# Substitutions in a nanobody against an iron-molybdenum cofactor biosynthesis domain

The starting design was a 115-residue nanobody with no reliable placement on its target, a dinitrogenase iron-molybdenum cofactor biosynthesis domain-containing protein from unclassified Bacteroidota. All structures and outcomes here were computed predictions, and no binding was measured.

Target sequence: MSIIGITTTLNNIEKGYVDLSFGRCEYFLILNTEKTSFEFYENIYKKNKDNAGIDSIEFLKQKGVDMIITGNIGSKVMECIDRYKIRLIIAKENNLKLDNIIKKLKLN

Starting nanobody: EVQLVESGGGLVQTGDSLRLSCAASGSIFGRLISAWFRQAPGKQRELVARVIGFDSTKYADFAKVRFTISRDTAKQTVYLQMSSLRPEDTAVYYCAVVDLYSPYWGQGTQVTVSS

Structure prediction before any mutation:
């Protein structure tokens, strides 16, 4: 069972995109690959002066996330990802639609 | 440039087992799906098995009992363990990896099962 965390621009599969800002993204999308279910969470850490990225990775860890799709990641967050053995998938452009990612996950 | 290289194919007899391996010759960032496909002479390529993440697997009906897909993430290698092989399993077997941007395909490895 894999639980995928995606940083998103909107809480909407059809209209949202991957948000390239990990700690200051608008929303987190949590996908359970076996249940085809998903849930959006508002990123309550995005306006923190310090540690937005660290708080965000701890949140995802507590949700059981073992794979993250996002963009820019700081070195401190990267250390956490390595320590937690979370797989990291980096989007390089802000044009990745959420519904396209969902389709790829269902392709097989 | 990333290349997928299959190995482990060959000529075997009915009832034998065979383990196929798929290794990447470069870094693939962001593997969403790893998969095995096969193509028998005169037929279209068909899914054998795929895995999403660590352990979310799906098998074609013909493979559910006899074949097992697995991964070694440290080696970036995907395996297909095939048991109780039959002549109808004769095909070229292809490895595929899907990331955010493009699928990658291997060149294929021939599996031939004699009576």
């Amino acid at each position: 069972m894999s639980i995928i965390g995606i940083t998103t621009t909107l809480n909407n599969i059809e209209k949202g995109y991957v948000d390239l800002s990990f700690g200051r993204c608008e929303y987190f999308l949590i996908l359970n690959t076996e249940k085809t279910s998903f849930e959006f969470y508002e990123n309550i850490y995005k306006k923190n002066k310090d540690n937005a990225g660290i708080d965000s990775i701890e949140f995802l860890k507590q949700k059981g996330v073992d794979m993250i799709i996002t963009g820019n990641i700081g070195s401190k967050v990267m250390e956490c990802i390595d320590r937690y053995k979370i797989r990291l998938i980096i989007a390089k452009e802000n044009n990745l639609k959420l519904d396209n990612i969902i389709k790829k996950l269902k392709l097989n | 440039e990333v290349q997928l290289v299959e190995s482990g194919g060959g000529l075997v007899q009915t009832g034998d087992s065979l383990r196929l391996s798929c290794a990447a010759s470069g870094s693939i960032f962001g593997r969403l799906i790893s998969a095995w496909f096969r193509q028998a002479p005169g037929k279209q390529r068909e899914l054998v098995a795929r895995v999403i993440g660590f352990d979310s697997t799906k098998y074609a009906d013909f493979a559910k009992v006899r074949f097992t897909i697995s991964r070694d993430t440290a080696k970036q290698t995907v395996y297909l363990q095939m048991s109780s092989l039959r002549p109808e399993d004769t095909a070229v077997y292809y490895c595929a990896v899907v990331d955010l941007y493009s699928p990658y395909w291997g060149q294929g490895t021939q599996v031939t099962v004699s009576s």

Numbering runs sequentially along each chain, not by an antibody scheme. Each mutant was built on the incumbent, the best design so far.

## K58R and Y101K

Binder Lys58 (CDR2) and Tyr101 (CDR3) had no assignable contacts. With K58R and Y101K, predicted binding came out weaker than for the incumbent. The mutant also lacked a reliable placement, leaving the decline unexplained.

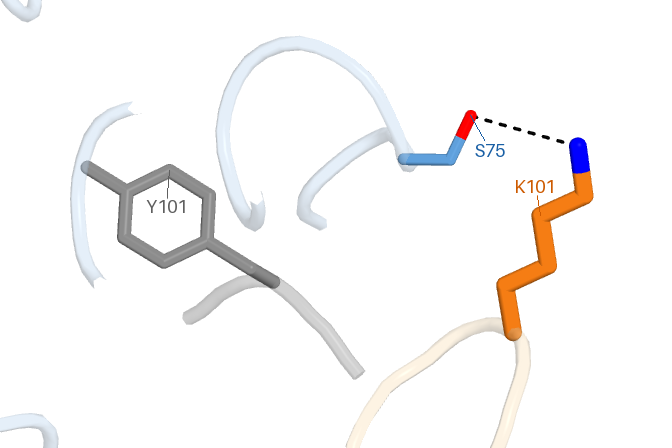
Y101K near target Ser75, with the old binder overlaid on the new pose (old side chain gray, new orange, target residues blue). These views use one predicted model apiece and draw its polar contacts as dashes; a bond that most other predictions lack is treated as absent in the text.

## R50T and D99Y

Neither binder Arg50 (CDR2) nor Asp99 (CDR3) had a defined partner. The R50T/D99Y mutant was expected to bind less avidly than the incumbent. Removing these charges produced no settled interface to interpret.

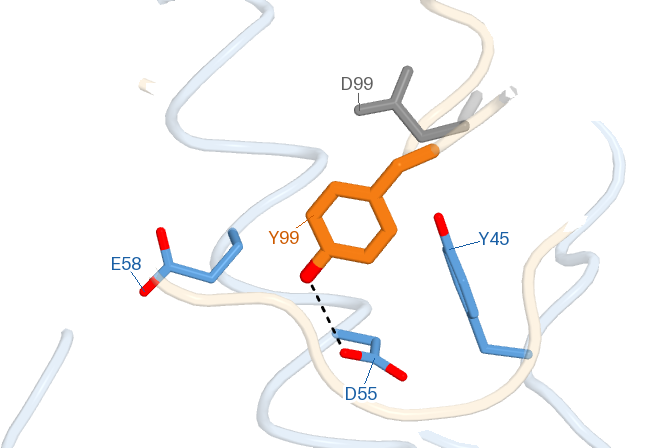
D99Y with target Tyr45, Asp55 and Glu58, the old binder overlaid on the new pose.

## I52L and Y101L

Binder Ile52 (CDR2) and Tyr101, both without established contacts, became leucines. The likely effect was weaker predicted binding. The nanobody's position remained uncertain, as did the cause.

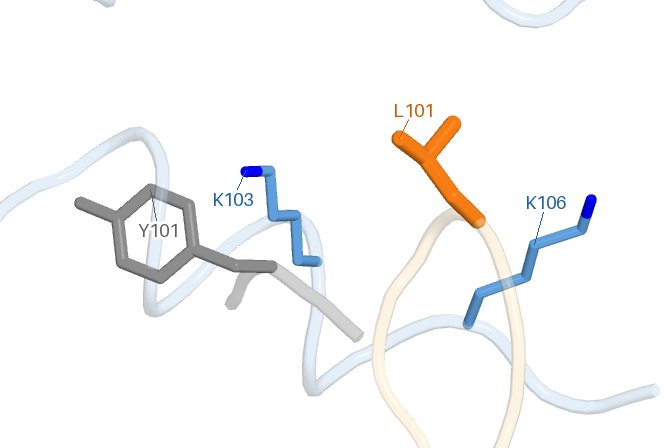
Y101L with target Lys103 and Lys106, the old binder overlaid on the new pose.

## G53R and F54Y

Binder Gly53 and Phe54, neighbors in CDR2, had no known partners. When G53R and F54Y were applied, contact with the target was predicted to weaken. No credible interface emerged to explain this, and the starting design remained the incumbent.

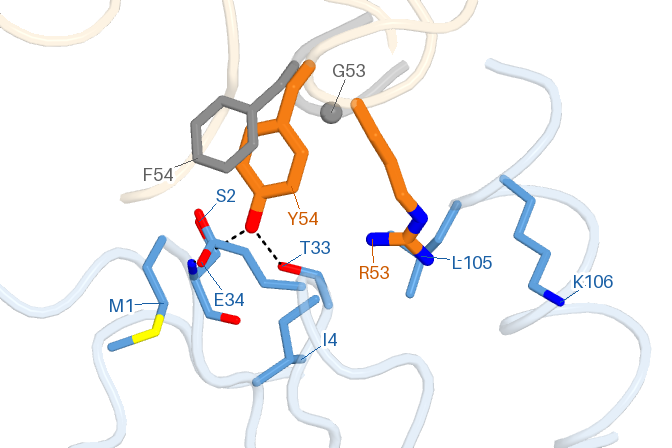
G53R and F54Y with target residues including Met1, Ser2, Ile4 and Thr33, the old binder overlaid on the new pose.

## I33M and S102G

Binder Ile33 (CDR1) and Ser102 (CDR3) likewise had no defined contacts. With I33M and S102G, modelled binding came out stronger, and the mutant became the incumbent.

The nanobody now had a definite site. Met33 lay against target Leu105 and Leu107, while Gly102 grazed target Lys104. Flexible methionine may have suited the leucines, or glycine may have let CDR3 settle; the effects were not separated.

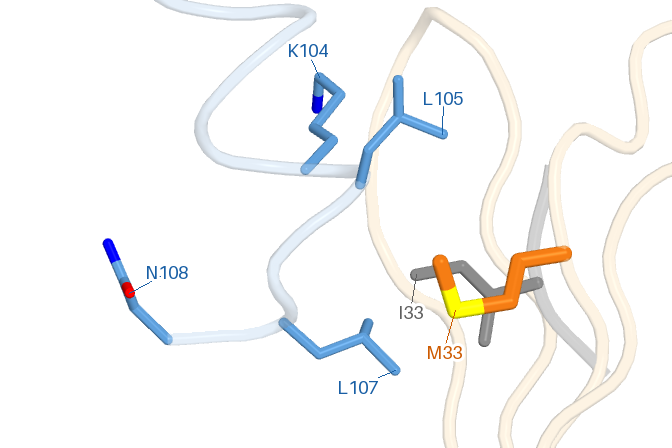
I33M with target Lys104, Leu105, Leu107 and Asn108.

## L32Y, G53N and F54S

Binder Leu32 (CDR1) rested on target Ile69, Ile89 and Leu105. Gly53 skimmed target Ser2, Met67 and Arg87, and Phe54 covered target Lys85, Ile86 and Arg87. The L32Y/G53N/F54S mutant was expected to bind far less avidly and was dropped.

Its placement became unreliable. Tyrosine may have been too bulky and polar for the aliphatic patch, although either CDR2 substitution could also have been responsible.

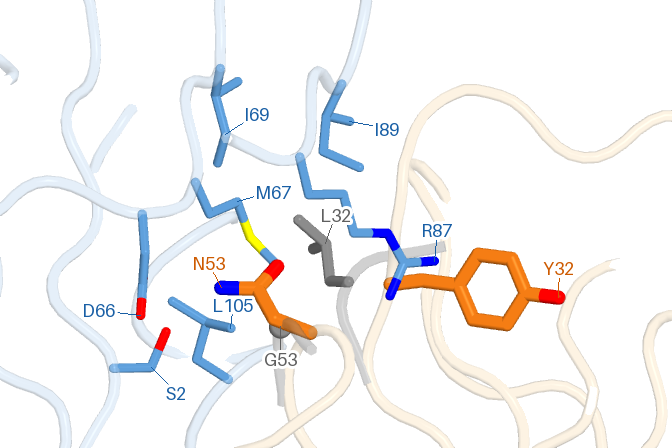
L32Y and G53N overlaid on the earlier pose, with target residues including Met67, Ile69, Arg87 and Ile89.

## L32M and L100F

Binder Leu32 shared target Ile69 and Ile89 with CDR3 Leu100, which also reached target Ala91, Leu96 and Ile101. The predicted effect of L32M and L100F was stronger binding, and both were carried forward.

Met32 met target Ile69, Lys104 and Leu105, while Phe100 exchanged target Ile101 for Ile90. Elsewhere, binder Phe37 reached target Asn108, binder Ile52 reached target Met67, and binder Tyr101 hydrogen-bonded to target Glu93, though binder Ser56 lost its packing against target Met1. The gain may have reflected this broader resettling.

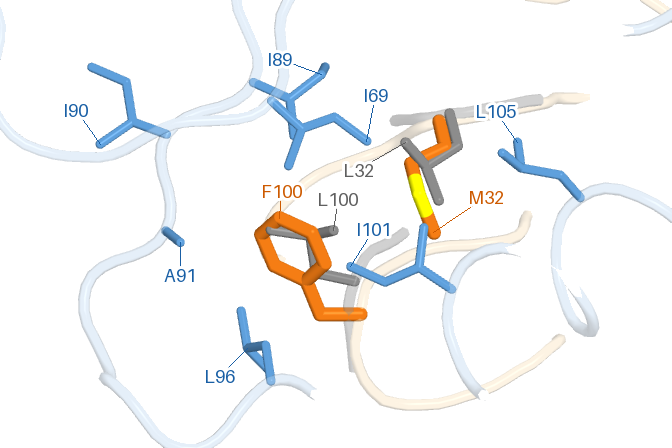
L32M and L100F with target Ile69, Ile89, Ile90, Ala91, Leu96, Ile101 and Leu105.

## F54L and V98I

Binder Phe54 lay along target Lys85, Ile86 and Arg87, and CDR3 Val98 against target Lys104 and Leu107. When F54L and V98I were applied, the modelled interaction weakened, so the incumbent stood.

Leu54 retained only target Lys85. Ile98 kept valine's partners, but binder Phe37 and Pro103 parted from target Asn108 and Leu107, respectively. Losing the ring, or adding bulk near the target's C-terminus, may have loosened the fit.

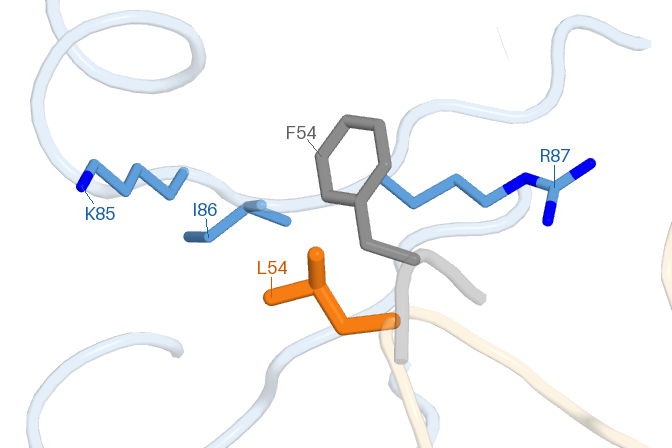
F54L with target Lys85, Ile86 and Arg87.

## F29V and R31M

In CDR1, Phe29 contacted target Ala91 and Lys92, and Arg31 brushed target Arg87 and Ile89. The F29V/R31M mutant was predicted to bind more avidly and replaced the incumbent.

Val29 made no lasting contact, whereas Met31 formed a backbone hydrogen bond with target Arg87. Binder Met32 gained target Met67 and Ile89, and framework Arg71 met target Arg87. Binder Ile52 and Phe54 lost target Met67 and Arg87, respectively. Removing a positive charge near that arginine plausibly helped, but R31M was not tested alone.

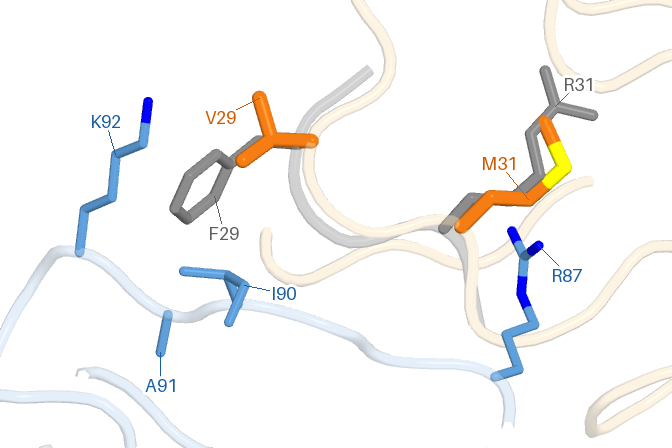
F29V and R31M with target Arg87, Ile90, Ala91 and Lys92.

## G30D and F54E

Binder Gly30 (CDR1) just reached target Ile89, and Phe54 leaned on target Lys85. With G30D and F54E, computed binding came out far weaker, and neither was kept.

No dependable pose remained. Despite the basic residues nearby, carboxylates may have been costly beside the target's nonpolar Ile89 or acidic Asp66.

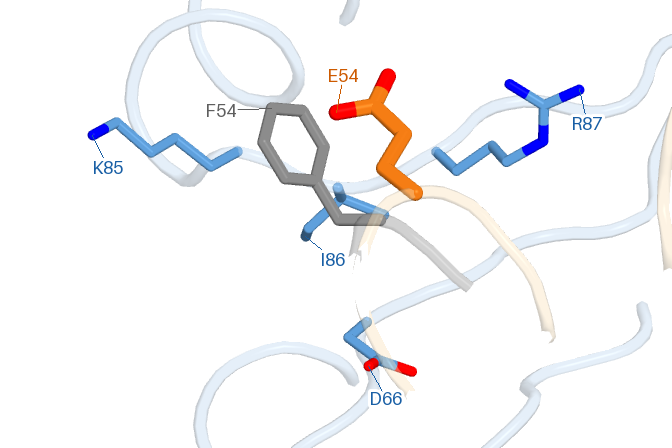
F54E overlaid on the earlier pose, with target Asp66, Lys85, Ile86 and Arg87.

## M32I and F100L

Binder Met32 contacted target Met67, Ile69 and Ile89, while Phe100 spanned target Ile69, Ile89, Ile90, Ala91, Leu96 and Ile101. The M32I/F100L mutant was expected to bind about as well as the incumbent, which stayed.

Ile32 touched target Ile69 and Leu105. Leu100 gave up target Ile90 and Ile101 but made a backbone hydrogen bond with target Lys104. Binder Phe54 shifted from target Lys85 to Ser2, Asp66 and Arg87, and binder Met31 lost its hydrogen bond. Gains and losses apparently balanced.

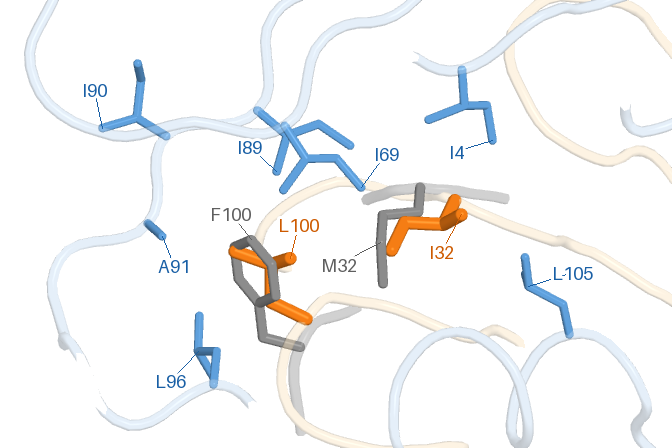
M32I and F100L with target Ile4, Ile69, Ile89, Ile90, Ala91, Leu96 and Leu105.

## G30K, S56A and G102Y

Binder Ser56 (CDR2) hydrogen-bonded to the backbone of target Met1 and Ser2. Gly30 and Gly102 lightly touched target Ile89 and Lys104, respectively. When G30K, S56A and G102Y were applied, contact was predicted to weaken sharply, and the mutant was discarded.

It had no clear placement. Alanine lacks serine's hydroxyl, but large side chains in place of the glycines could equally have distorted the loops.

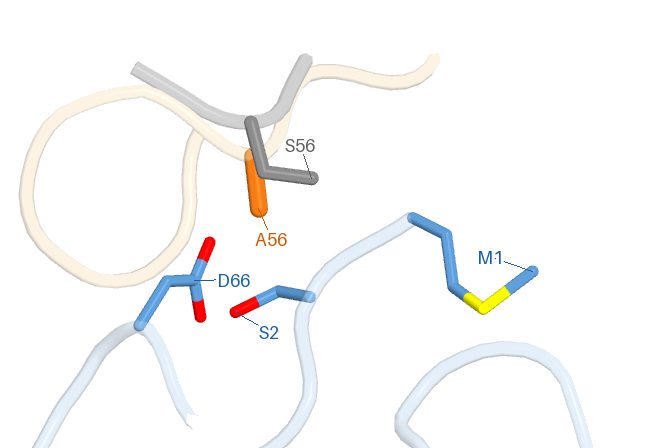
S56A overlaid on the earlier pose, with target Met1, Ser2 and Asp66.

## M32I and F54G

Binder Met32 still sat on target Met67, Ile69 and Ile89, and Phe54 on target Lys85. With M32I and F54G, predicted binding came out weaker, leaving the incumbent in place.

Ile32 contacted target Ile69, Ile89 and Leu105, and Gly54 made backbone hydrogen bonds with target Ser2 and Asp66. However, binder Met31 and Ser56 lost bonds to target Arg87 and Ser2, and binder Phe37 left target Leu107. Since Ile32 had been tolerated alongside Leu100, the missing ring seemed the likelier cause.

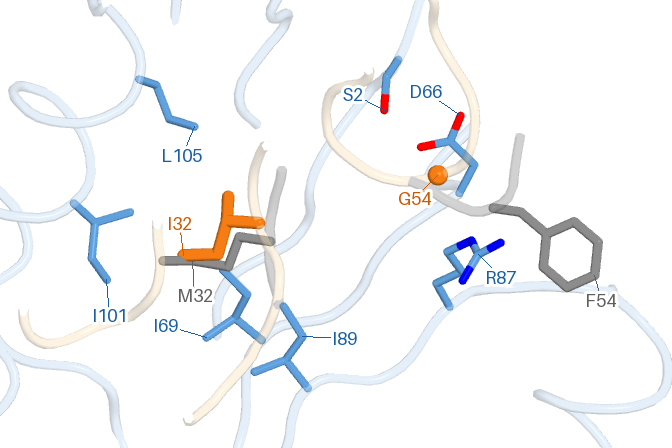
M32I and F54G with target residues including Ser2, Asp66, Ile69, Ile89 and Leu105.

## D99G and G102M

Binder Asp99 and Gly102 made only glancing contact with target Lys104. The D99G/G102M mutant was expected to bind far less avidly and was set aside.

Its pose was unresolved. Such marginal contacts did not explain the large loss; these residues may instead have supported the shape of CDR3.

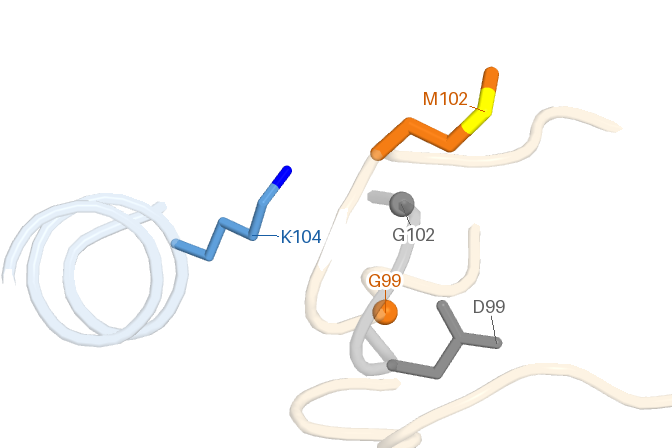
D99G and G102M with target Lys104.

## M32I, S56Y and F100L

Binder Met32 and Phe100 covered the patch around target Ile69 and Ile89, while Ser56 bonded to the backbone of target Met1 and Ser2. The predicted effect of M32I, S56Y and F100L was stronger binding, making this mutant the incumbent.

Ile32 kept methionine's partners, and Leu100 again made a backbone hydrogen bond with target Lys104. Tyr56 lay against target Met1, Ser2 and Asp66. Binder Gly53 and Phe54 gained backbone hydrogen bonds to target Arg87 and Asp66, respectively, while Arg87 lost its bond to binder Met31 and its packing with binder Arg71.

Because M32I/F100L alone had been about neutral, S56Y accounted for the gain in this background. Its ring probably helped seat CDR2, outweighing the loss of serine's hydrogen bonds.

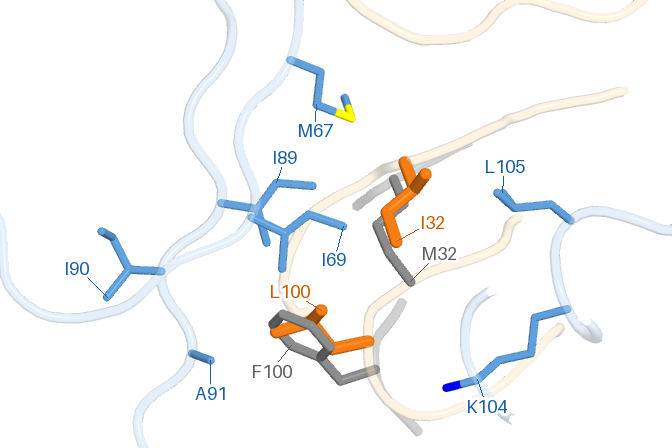
M32I and F100L with target Met67, Ile69, Ile89, Ile90, Ala91, Lys104 and Leu105.

## G30K and Y56I

Binder Gly30 grazed target Ile89, and Tyr56 covered target Met1, Ser2 and Asp66. When G30K and Y56I were applied, the computed interaction weakened greatly, and neither was retained.

The mutant could not be placed reliably. Every mutant replacing Gly30 had fared similarly, suggesting a need for glycine's small size or flexibility, though losing the tyrosine may also have mattered.

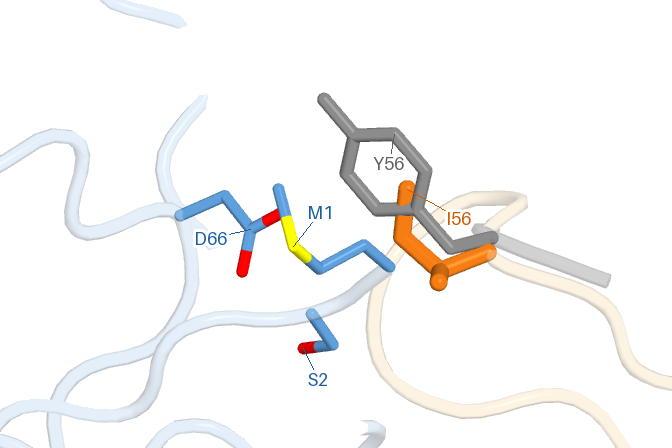
Y56I with target Met1, Ser2 and Asp66.

## I32Y, G53L and G102K

Binder Ile32 rested on target Met67, Ile69 and Ile89, Gly53 hydrogen-bonded to target Arg87, and Gly102 skimmed target Lys104. With I32Y, G53L and G102K, predicted binding came out far weaker, and the incumbent held.

The defined pose disappeared. Crowding at binder positions 32 or 53 was plausible, as was repulsion between binder Lys102 and target Lys104.

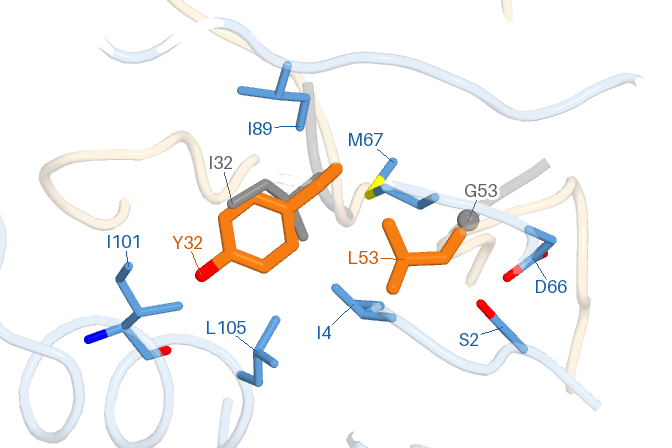
I32Y and G53L overlaid on the earlier pose, with target residues including Ser2, Asp66, Met67 and Ile89.

## The final design and what the target favors

The best design was the M32I/S56Y/F100L mutant, predicted to bind far better than the start, with moderate confidence in its interface. Its net substitutions were F29V, R31M, L32I, I33M, S56Y and S102G, position 100 having returned to leucine.

Final nanobody: EVQLVESGGGLVQTGDSLRLSCAASGSIVGMIMSAWFRQAPGKQRELVARVIGFDYTKYADFAKVRFTISRDTAKQTVYLQMSSLRPEDTAVYYCAVVDLYGPYWGQGTQVTVSS

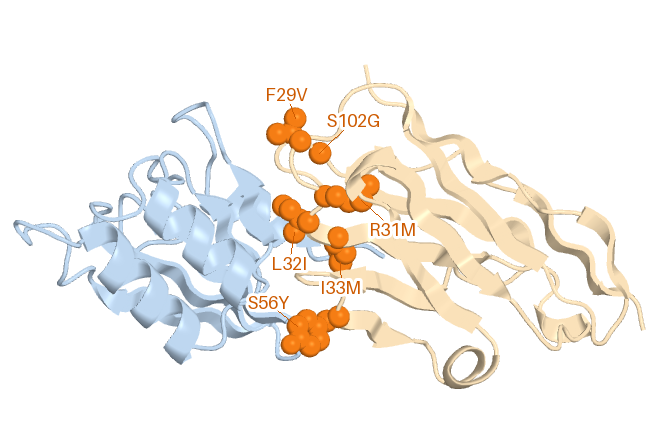
The final complex, with the target pale blue, the binder pale orange and side chains differing from the start as orange spheres.

The predictions favored nonpolar cover for target Met67, Ile69, Ile89 and Leu96, supplied by isoleucine or methionine at binder position 32 and leucine or phenylalanine at 100. Binder Met33, Phe37, Val98, Pro103 and Trp105 extended that cover over the target's C-terminal stretch, where framework Arg45 hydrogen-bonded to the backbone of target Asn108.

In CDR2, they favored aromatic rings at 54 and 56, with backbone hydrogen bonds to target Asp66 and Arg87. Binder Asp55 formed a salt bridge with that arginine, although binder Arg71 left a like charge nearby.

They disfavored mutants carrying tyrosine at binder position 32, a nonaromatic residue at 54, or replacements for binder Gly30, Gly53, Asp99 or Gly102. Those substitutions always came with others, so each individual caution remained an inference.